# Side-chain edits in a minibinder against a HotDog ACOT-type domain

The site on this HotDog ACOT-type domain-containing protein poses a mixed chemical problem. A binder must satisfy backbone hydrogen-bonding groups along a strand, a helix and nearby loops, while accommodating aromatic, aliphatic and charged side chains.

Target sequence: MKTTLKVRMSTADAHYGGNLVDGARILQLFGDVATELLIRHDGDEGLFRAYETIEFLAPVYAGDFIEITGEIIKVGKTSRKMEFIAKKIITARPDINDSAADVLDEPIIVCKAIGTCVVPLEKQRR

Starting minibinder, 63 residues: GVKVTATLDMSSGNPREGLRNSFVKGRITKEQARELPAYLFNMTPEEAEKAVAEMERAKAAAH

Predicted complex (target, then binder):
Amino acid sequence: MKTTLKVRMSTADAHYGGNLVDGARILQLFGDVATELLIRHDGDEGLFRAYETIEFLAPVYAGDFIEITGEIIKVGKTSRKMEFIAKKIITARPDINDSAADVLDEPIIVCKAIGTCVVPLEKQRR
Amino acid sequence: GVKVTATLDMSSGNPREGLRNSFVKGRITKEQARELPAYLFNMTPEEAEKAVAEMERAKAAAH
């Protein structure tokens, strides 16, 4: 089971004094995708327990468009192991001007993670 | 970019608490605890050093 979320990074997502987006924001978006997967799989929002691995592979800036894909890769009794990939598909070009941006021919993988969510047996509805 | 592989406990729902708890429980190394604040929260080196010192005190207090 797989789902995708596309988000434009705003200046509110960037650290003060620069346009670099916090890695924690990407992890929050992985959490949103995980919640959708749990709703689709179990009919419940569930609980995000932990990330087992996280890889920060490239920087993300305000104005970038990020495509986030999540997938359930293992189903336990109450556990749902998920793989997450964040790709930059549009890059801001502030070096050209303050509103310039390019669609990337090759998406750039910016973050990858594996995490585990839990839905208690009594809350599983599907 | 720099590749950082880390295990983070997210049961609190707070990334900062997750980082602290993961270090206290020995789920991440001291080197990872020094690197992660810059990636997660865009901390300066000075801010990251303060965060590491706080996590080290928390780990010692958990003894």
């Amino acid at each position: 089971m797989k789902t995708t979320l596309k988000v434009r990074m705003s200046t509110a997502d960037a650290h003060y004094g620069g346009n670099l987006v916090d890695g924690a924001r990407i992890l929050q978006l992985f959490g949103d995708v995980a919640t959708e997967l749990l709703i689709r799989h179990d009919g419940d929002e569930g609980l995000f327990r932990a990330y087992e691995t996280i890889e920060f592979l490239a920087p993300v800036y305000a104005g970038d468009f990020i495509e986030i894909t999540g997938e359930i890769i293992k189903v336990g009794k109450t556990s749902r192991k998920m793989e997450f990939i964040a790709k930059k598909i549009i890059t801001a070009r502030p070096d050209i001007n303050d509103s310039a941006a390019d669609v990337l021919d090759e998406p750039i993988i910016v973050c990858k993670a594996i995490g585990t969510c839990v839905v208690p047996l009594e809350k599983q509805r599907r | 970019g720099v590749k950082v592989t880390a295990t983070l406990d997210m049961s609190s729902g707070n990334p900062r608490e997750g980082l602290r708890n993961s270090f206290v429980k020995g789920r991440i190394t001291k080197e990872q605890a020094r690197e992660l604040p810059a990636y997660l929260f865009n901390m300066t080196p000075e801010e990251a050093e303060k965060a590491v010192a706080e996590m080290e005190r928390a780990k010692a207090a958990a003894h």

All structures and binding changes here come from computation, not measurement. Each round edits the template, meaning the best design so far, which is initially the starting minibinder.

## Round 1

With Val2 to Lys and Leu8 to Arg, predicted binding gets worse. On the template's strand, Val2 grazes target Phe56 and Leu57, while Leu8 rests against target Ile54 and pairs its backbone with Tyr51. The variant cannot be placed reliably. Charge may suit these nonpolar contacts poorly, and neither edit is kept.

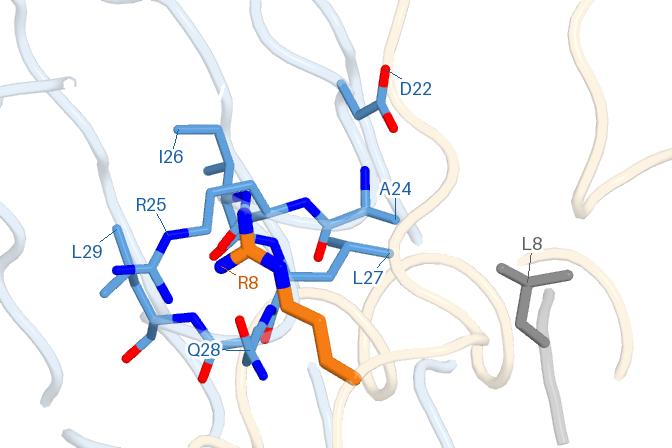
Leu8 to Arg, overlaid on the template's pose near target Asp22, Ala24 and Leu27, with the old side chain gray, the new orange and target residues blue. Here and below, any dashes link polar atoms that lie close in one sampled model; the discussion ignores those that don't recur across predictions.

## Round 2

Assessed with Pro15 to Ile and Tyr39 to Asn, the binder is predicted to perform like the template. Binder Pro15 originally meets target Ala24, and Tyr39 lies against target Phe56 while bonding through its backbone to Gly23. The new pose is uncertain, so contacts cannot explain the tie. The template stands.

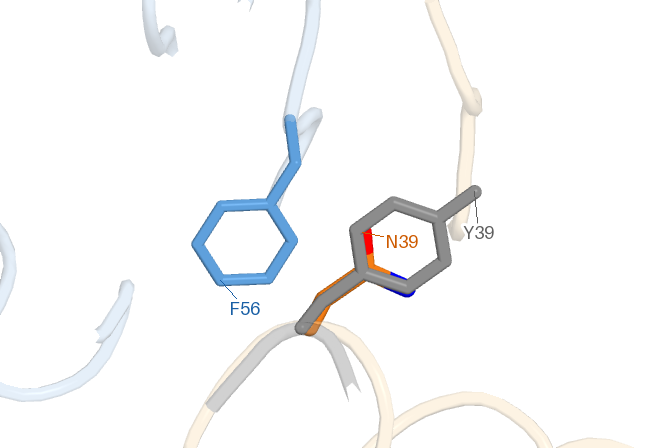
Tyr39 to Asn beside target Phe56.

## Round 3

In simulations of the complex, the variant with Ala6 to Asn and Thr7 to His is predicted to bind less favorably than the template. Both original residues only brush the target strand between Tyr51 and Ile54. Larger polar groups might disturb strand pairing, though no dependable pose shows this. Both edits are dropped.

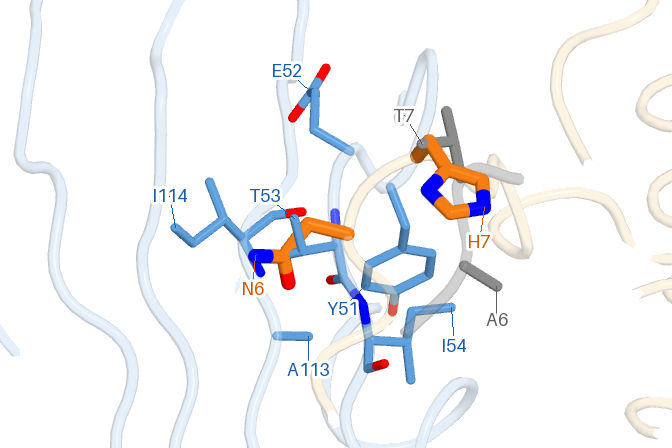
Ala6 to Asn and Thr7 to His, overlaid on the template's pose beside target Tyr51 through Ile54.

## Round 4

Tyr39 to Asn alone is expected to weaken binding and is not kept. The new contacts are unresolved, but losing an aromatic ring against target Phe56 is a plausible cost. The tie in round 2 then suggests that binder Ile15 compensates.

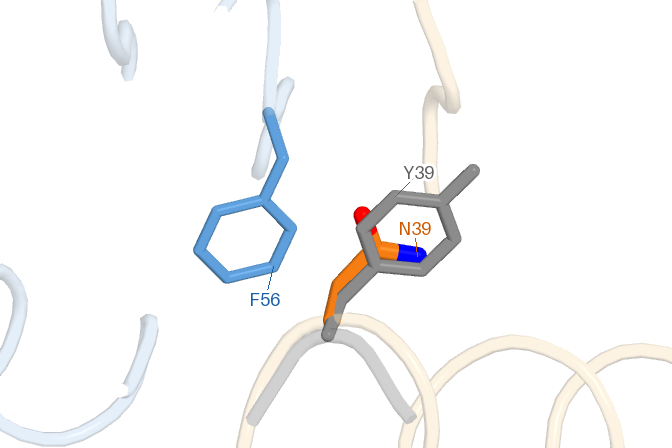
Tyr39 to Asn with target Phe56.

## Round 5

For Leu8 to Val and Met10 to Tyr, modelled binding declines, so the template stays. Its flexible Met10 fits against target Phe48, Ala50 and Tyr51. A rigid ring may fit poorly there, or valine may fall short of target Ile54; the variant's uncertain placement leaves both possibilities open.

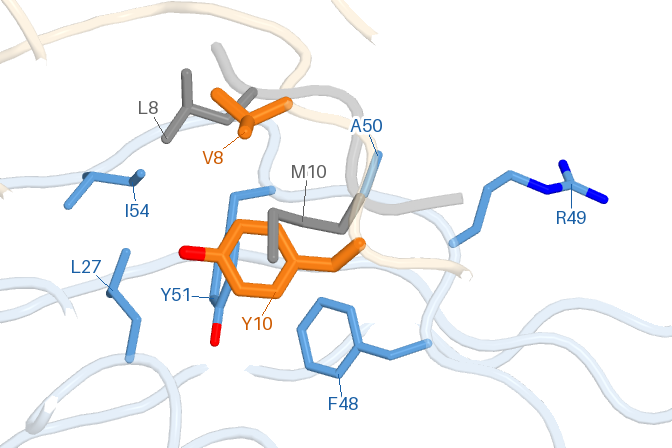
Met10 to Tyr and Leu8 to Val near target Phe48, Tyr51 and Ile54.

## Round 6

Carrying Leu8 to Val and Met10 to Glu, the binder is predicted to underperform the template. Glutamate would bring charge to the target surface that methionine covers, although no reliable pose emerges. The valine shared with round 5 could equally be responsible. Neither edit is retained.

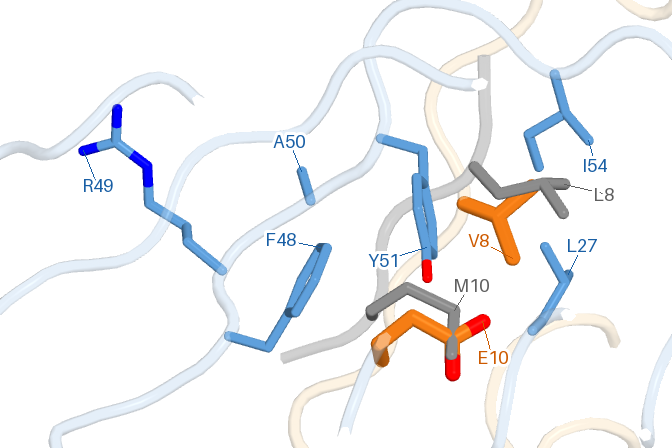
Met10 to Glu and Leu8 to Val near target Phe48, Tyr51 and Ile54.

## Round 7

In simulation, the variant with Val4 to Leu and Leu40 to Val is predicted to bind less favorably and is set aside. Template Val4 skims target Ile54 and Glu55. Binder Leu40 contacts target Phe56 and makes backbone hydrogen bonds to Gly23 and Ala24. The new geometry is unclear, but valine's shorter reach and weaker helix preference could matter.

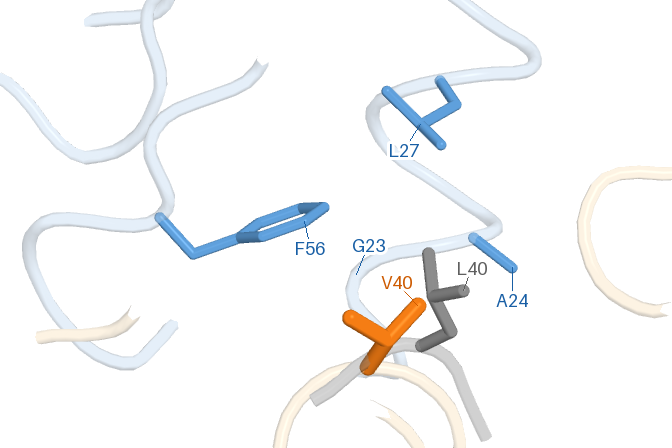
Leu40 to Val among target Gly23, Ala24, Leu27 and Phe56.

## Round 8

Leu40 to Gln is expected to weaken binding and is discarded. An amide replaces the hydrocarbon that meets target Phe56, and no trustworthy pose results. Together with round 7, this suggests that the position needs both nonpolar character and leucine's shape.

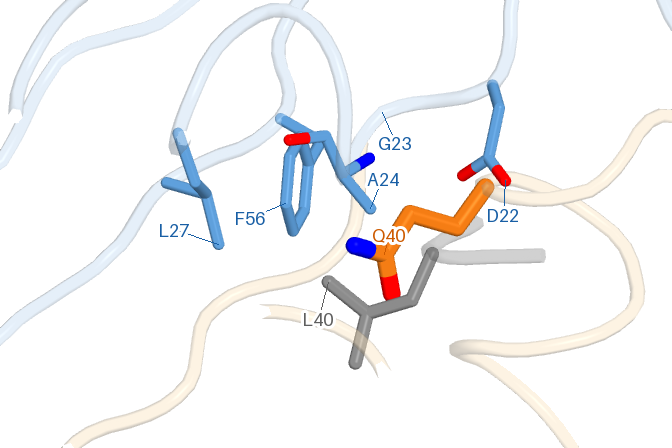
Leu40 to Gln near target Ala24, Leu27 and Phe56.

## Round 9

With Lys3 to Tyr and Asn42 to Tyr, computed binding gets worse. Template Lys3 forms a salt bridge with target Glu55, while Asn42 hydrogen-bonds to target Asp22 and the Leu20 backbone. The tyrosines remove a charge and may crowd the target loop, though their placement is unknown. Neither is kept.

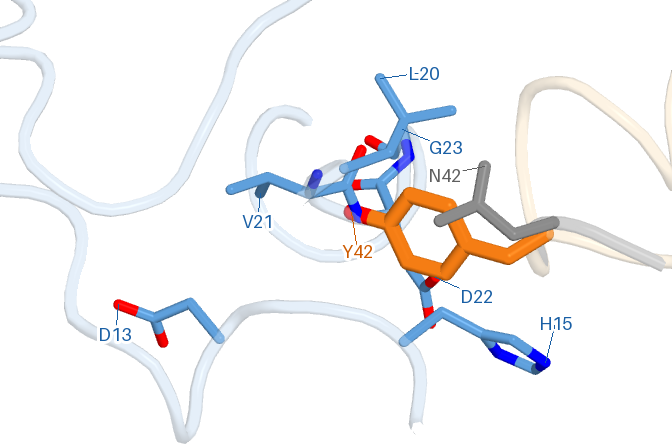
Asn42 to Tyr, overlaid on the template's pose near target His15, Leu20 and Asp22.

## Round 10

Assessed with Thr7 to Asn and Met10 to Asp, the binder underperforms in prediction, leaving the template unchanged. Thr7 has little target contact, so losing methionine's packing against target Phe48, Ala50 and Tyr51 seems the likelier cause. There is no firm pose or single edit to confirm this.

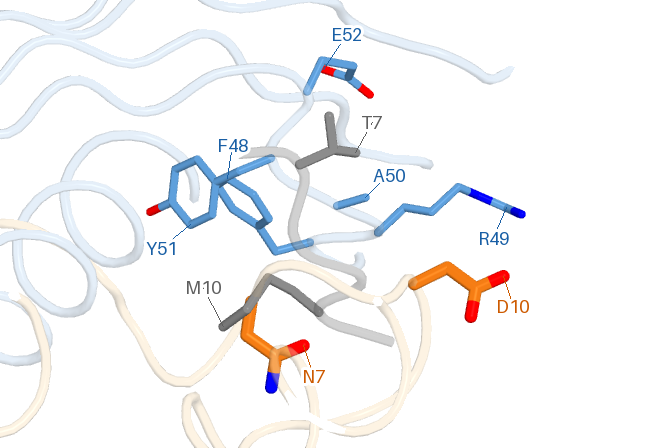
Met10 to Asp and Thr7 to Asn, overlaid on the template's pose beside target Phe48 through Glu52.

## Round 11

In the simulated complex, the Phe41 to Ala variant is predicted to bind less favorably and is dropped. Template Phe41 covers target Ala24, and its backbone hydrogen-bonds to target His15. The variant's pose is unsettled, but alanine offers the same backbone groups, which points to the missing ring.

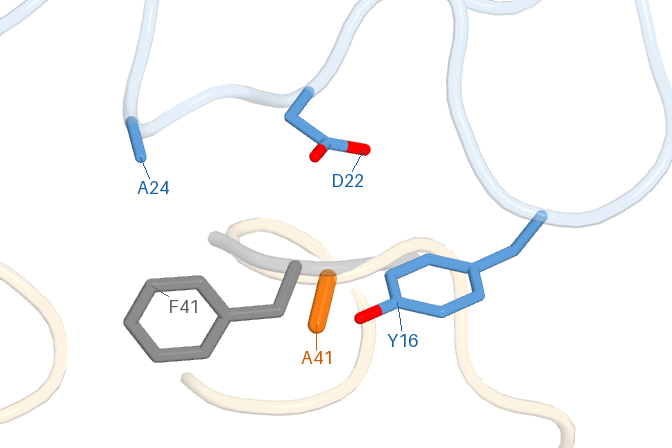
Phe41 to Ala near target Tyr16, Asp22 and Ala24.

## Round 12

Asn14 to Asp and Pro37 to Ala are together expected to improve binding, and both enter the template. Neither position steadily touches the target before or after. Elsewhere, binder Ala6 gains backbone pairing with target Glu52, Leu8 gains packing against target Tyr51, and Asn42 shifts its hydrogen bond from the backbone of target Leu20 to that of Val21. Removing proline may regularize the binder's second helix, but the edits' effects cannot be separated.

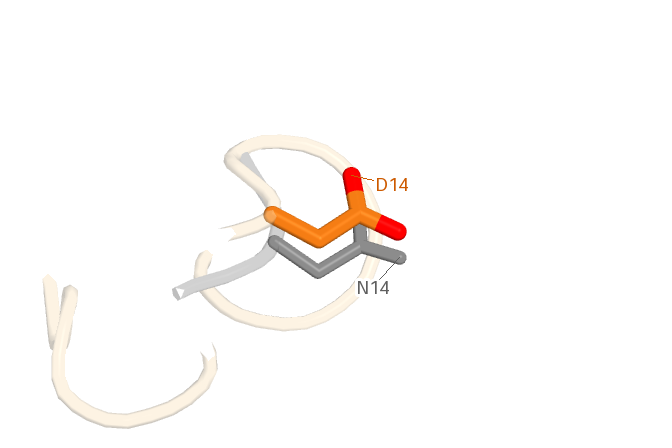
Asn14 to Asp, with no target residue close enough to draw.

## Round 13

For Pro15 to Ile and Tyr39 to Asn, predicted binding now gets better, and both carry forward. Ile15 keeps the contact with target Ala24, and Asn39 keeps those with target Gly23 and Phe56, so the contacts do not explain the gain. The same pair only ties in round 2, suggesting that its benefit depends on the round 12 edits.

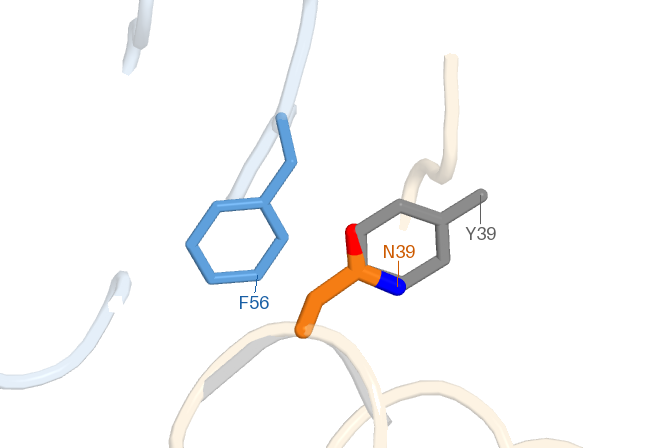
Tyr39 to Asn next to target Phe56.

## Round 14

With Ile28 to Val and Ala48 to Ile, the binder is predicted to outperform the template and replaces it. These positions, in a loop and the third helix, lack persistent target contacts in either design. Binder Lys3 and Leu36 gain packing against target Thr53 and Phe56 respectively, while binder Thr5 and Leu8 lose theirs against Thr53 and Ile54. Repacking within the binder may be responsible.

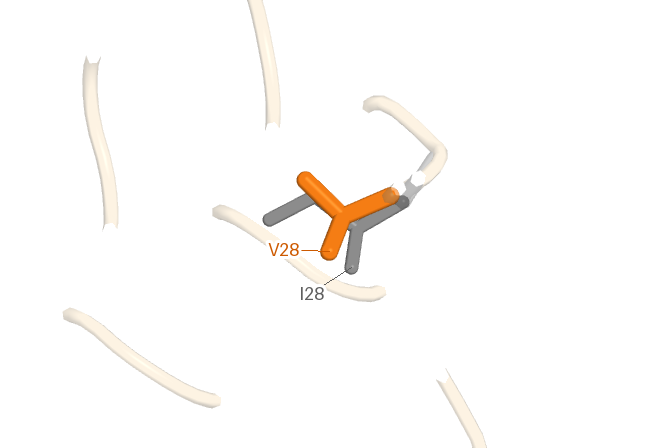
Ile28 to Val, with no target residue near enough to show.

## Round 15

In simulations, the Glu35 to Ile variant is predicted to bind more favorably and becomes the template. Neither side chain at this second-helix position steadily contacts the target. However, binder Val2 now settles against target Phe56, and Thr5 regains target Thr53. Isoleucine may help seat the binder's strand indirectly.

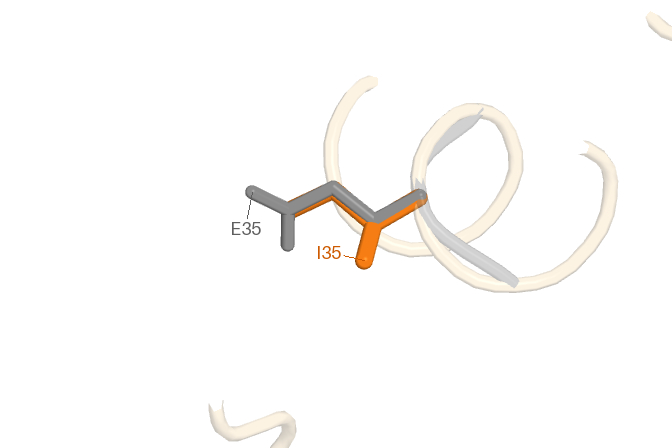
Glu35 to Ile, with no target residue within drawing range.

## Round 16

Thr5 to Asp is expected to leave binding about as it is. Packing against target Thr53 gives way to a hydrogen bond with the same residue, apparently an even exchange. The template keeps threonine.

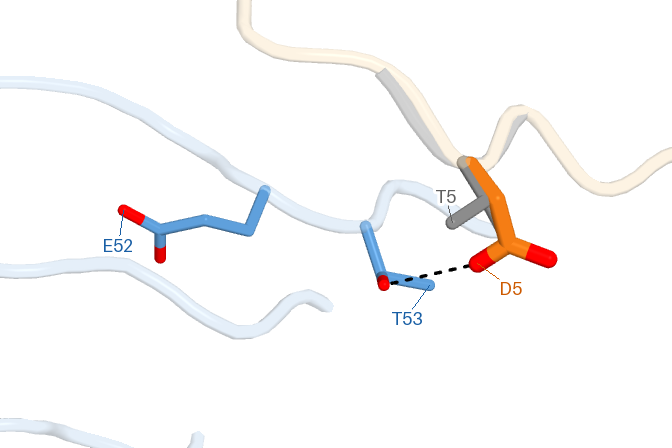
Thr5 to Asp beside target Glu52 and Thr53.

## What the target wants from a binder

The best design comes from round 15 and is predicted to bind far better than the start. It carries Asp14, Ile15, Val28, Ile35, Ala37, Asn39 and Ile48.

Final sequence: GVKVTATLDMSSGDIREGLRNSFVKGRVTKEQARILAANLFNMTPEEIEKAVAEMERAKAAAH

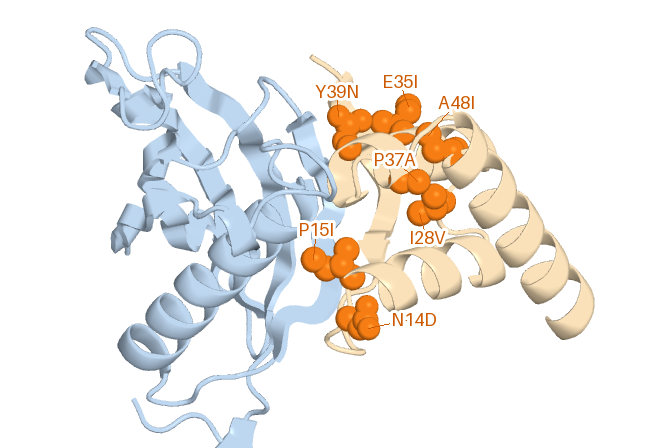
The final complex, with the target pale blue, the binder pale orange and side chains that differ from the start as orange spheres.

The predictions favor a binder strand whose Val2, Val4, Ala6 and Leu8 pair through the backbone with target Phe56, Ile54, Glu52 and Tyr51. Flexible, nonpolar Met10 follows, covering target Phe48, Ala50 and Tyr51. Binder position 5 accepts threonine or aspartate.

They also favor nonpolar bulk from binder Ile15, Leu36, Leu40 and Phe41 around target Ala24, Leu27 and Phe56, with a compact amide at Asn42 bonding to target Asp22 and the Val21 backbone. Binder Asn39 is supported only alongside Ile15. Positions outside the interface deserve attention too, since most retained edits lie there.

The predictions disfavor glutamine at binder position 40 and alanine at 41. On the weaker evidence of paired edits, they also discourage replacing Leu8 or Met10, enlarging positions 6 and 7, or placing tyrosines at 3 and 42.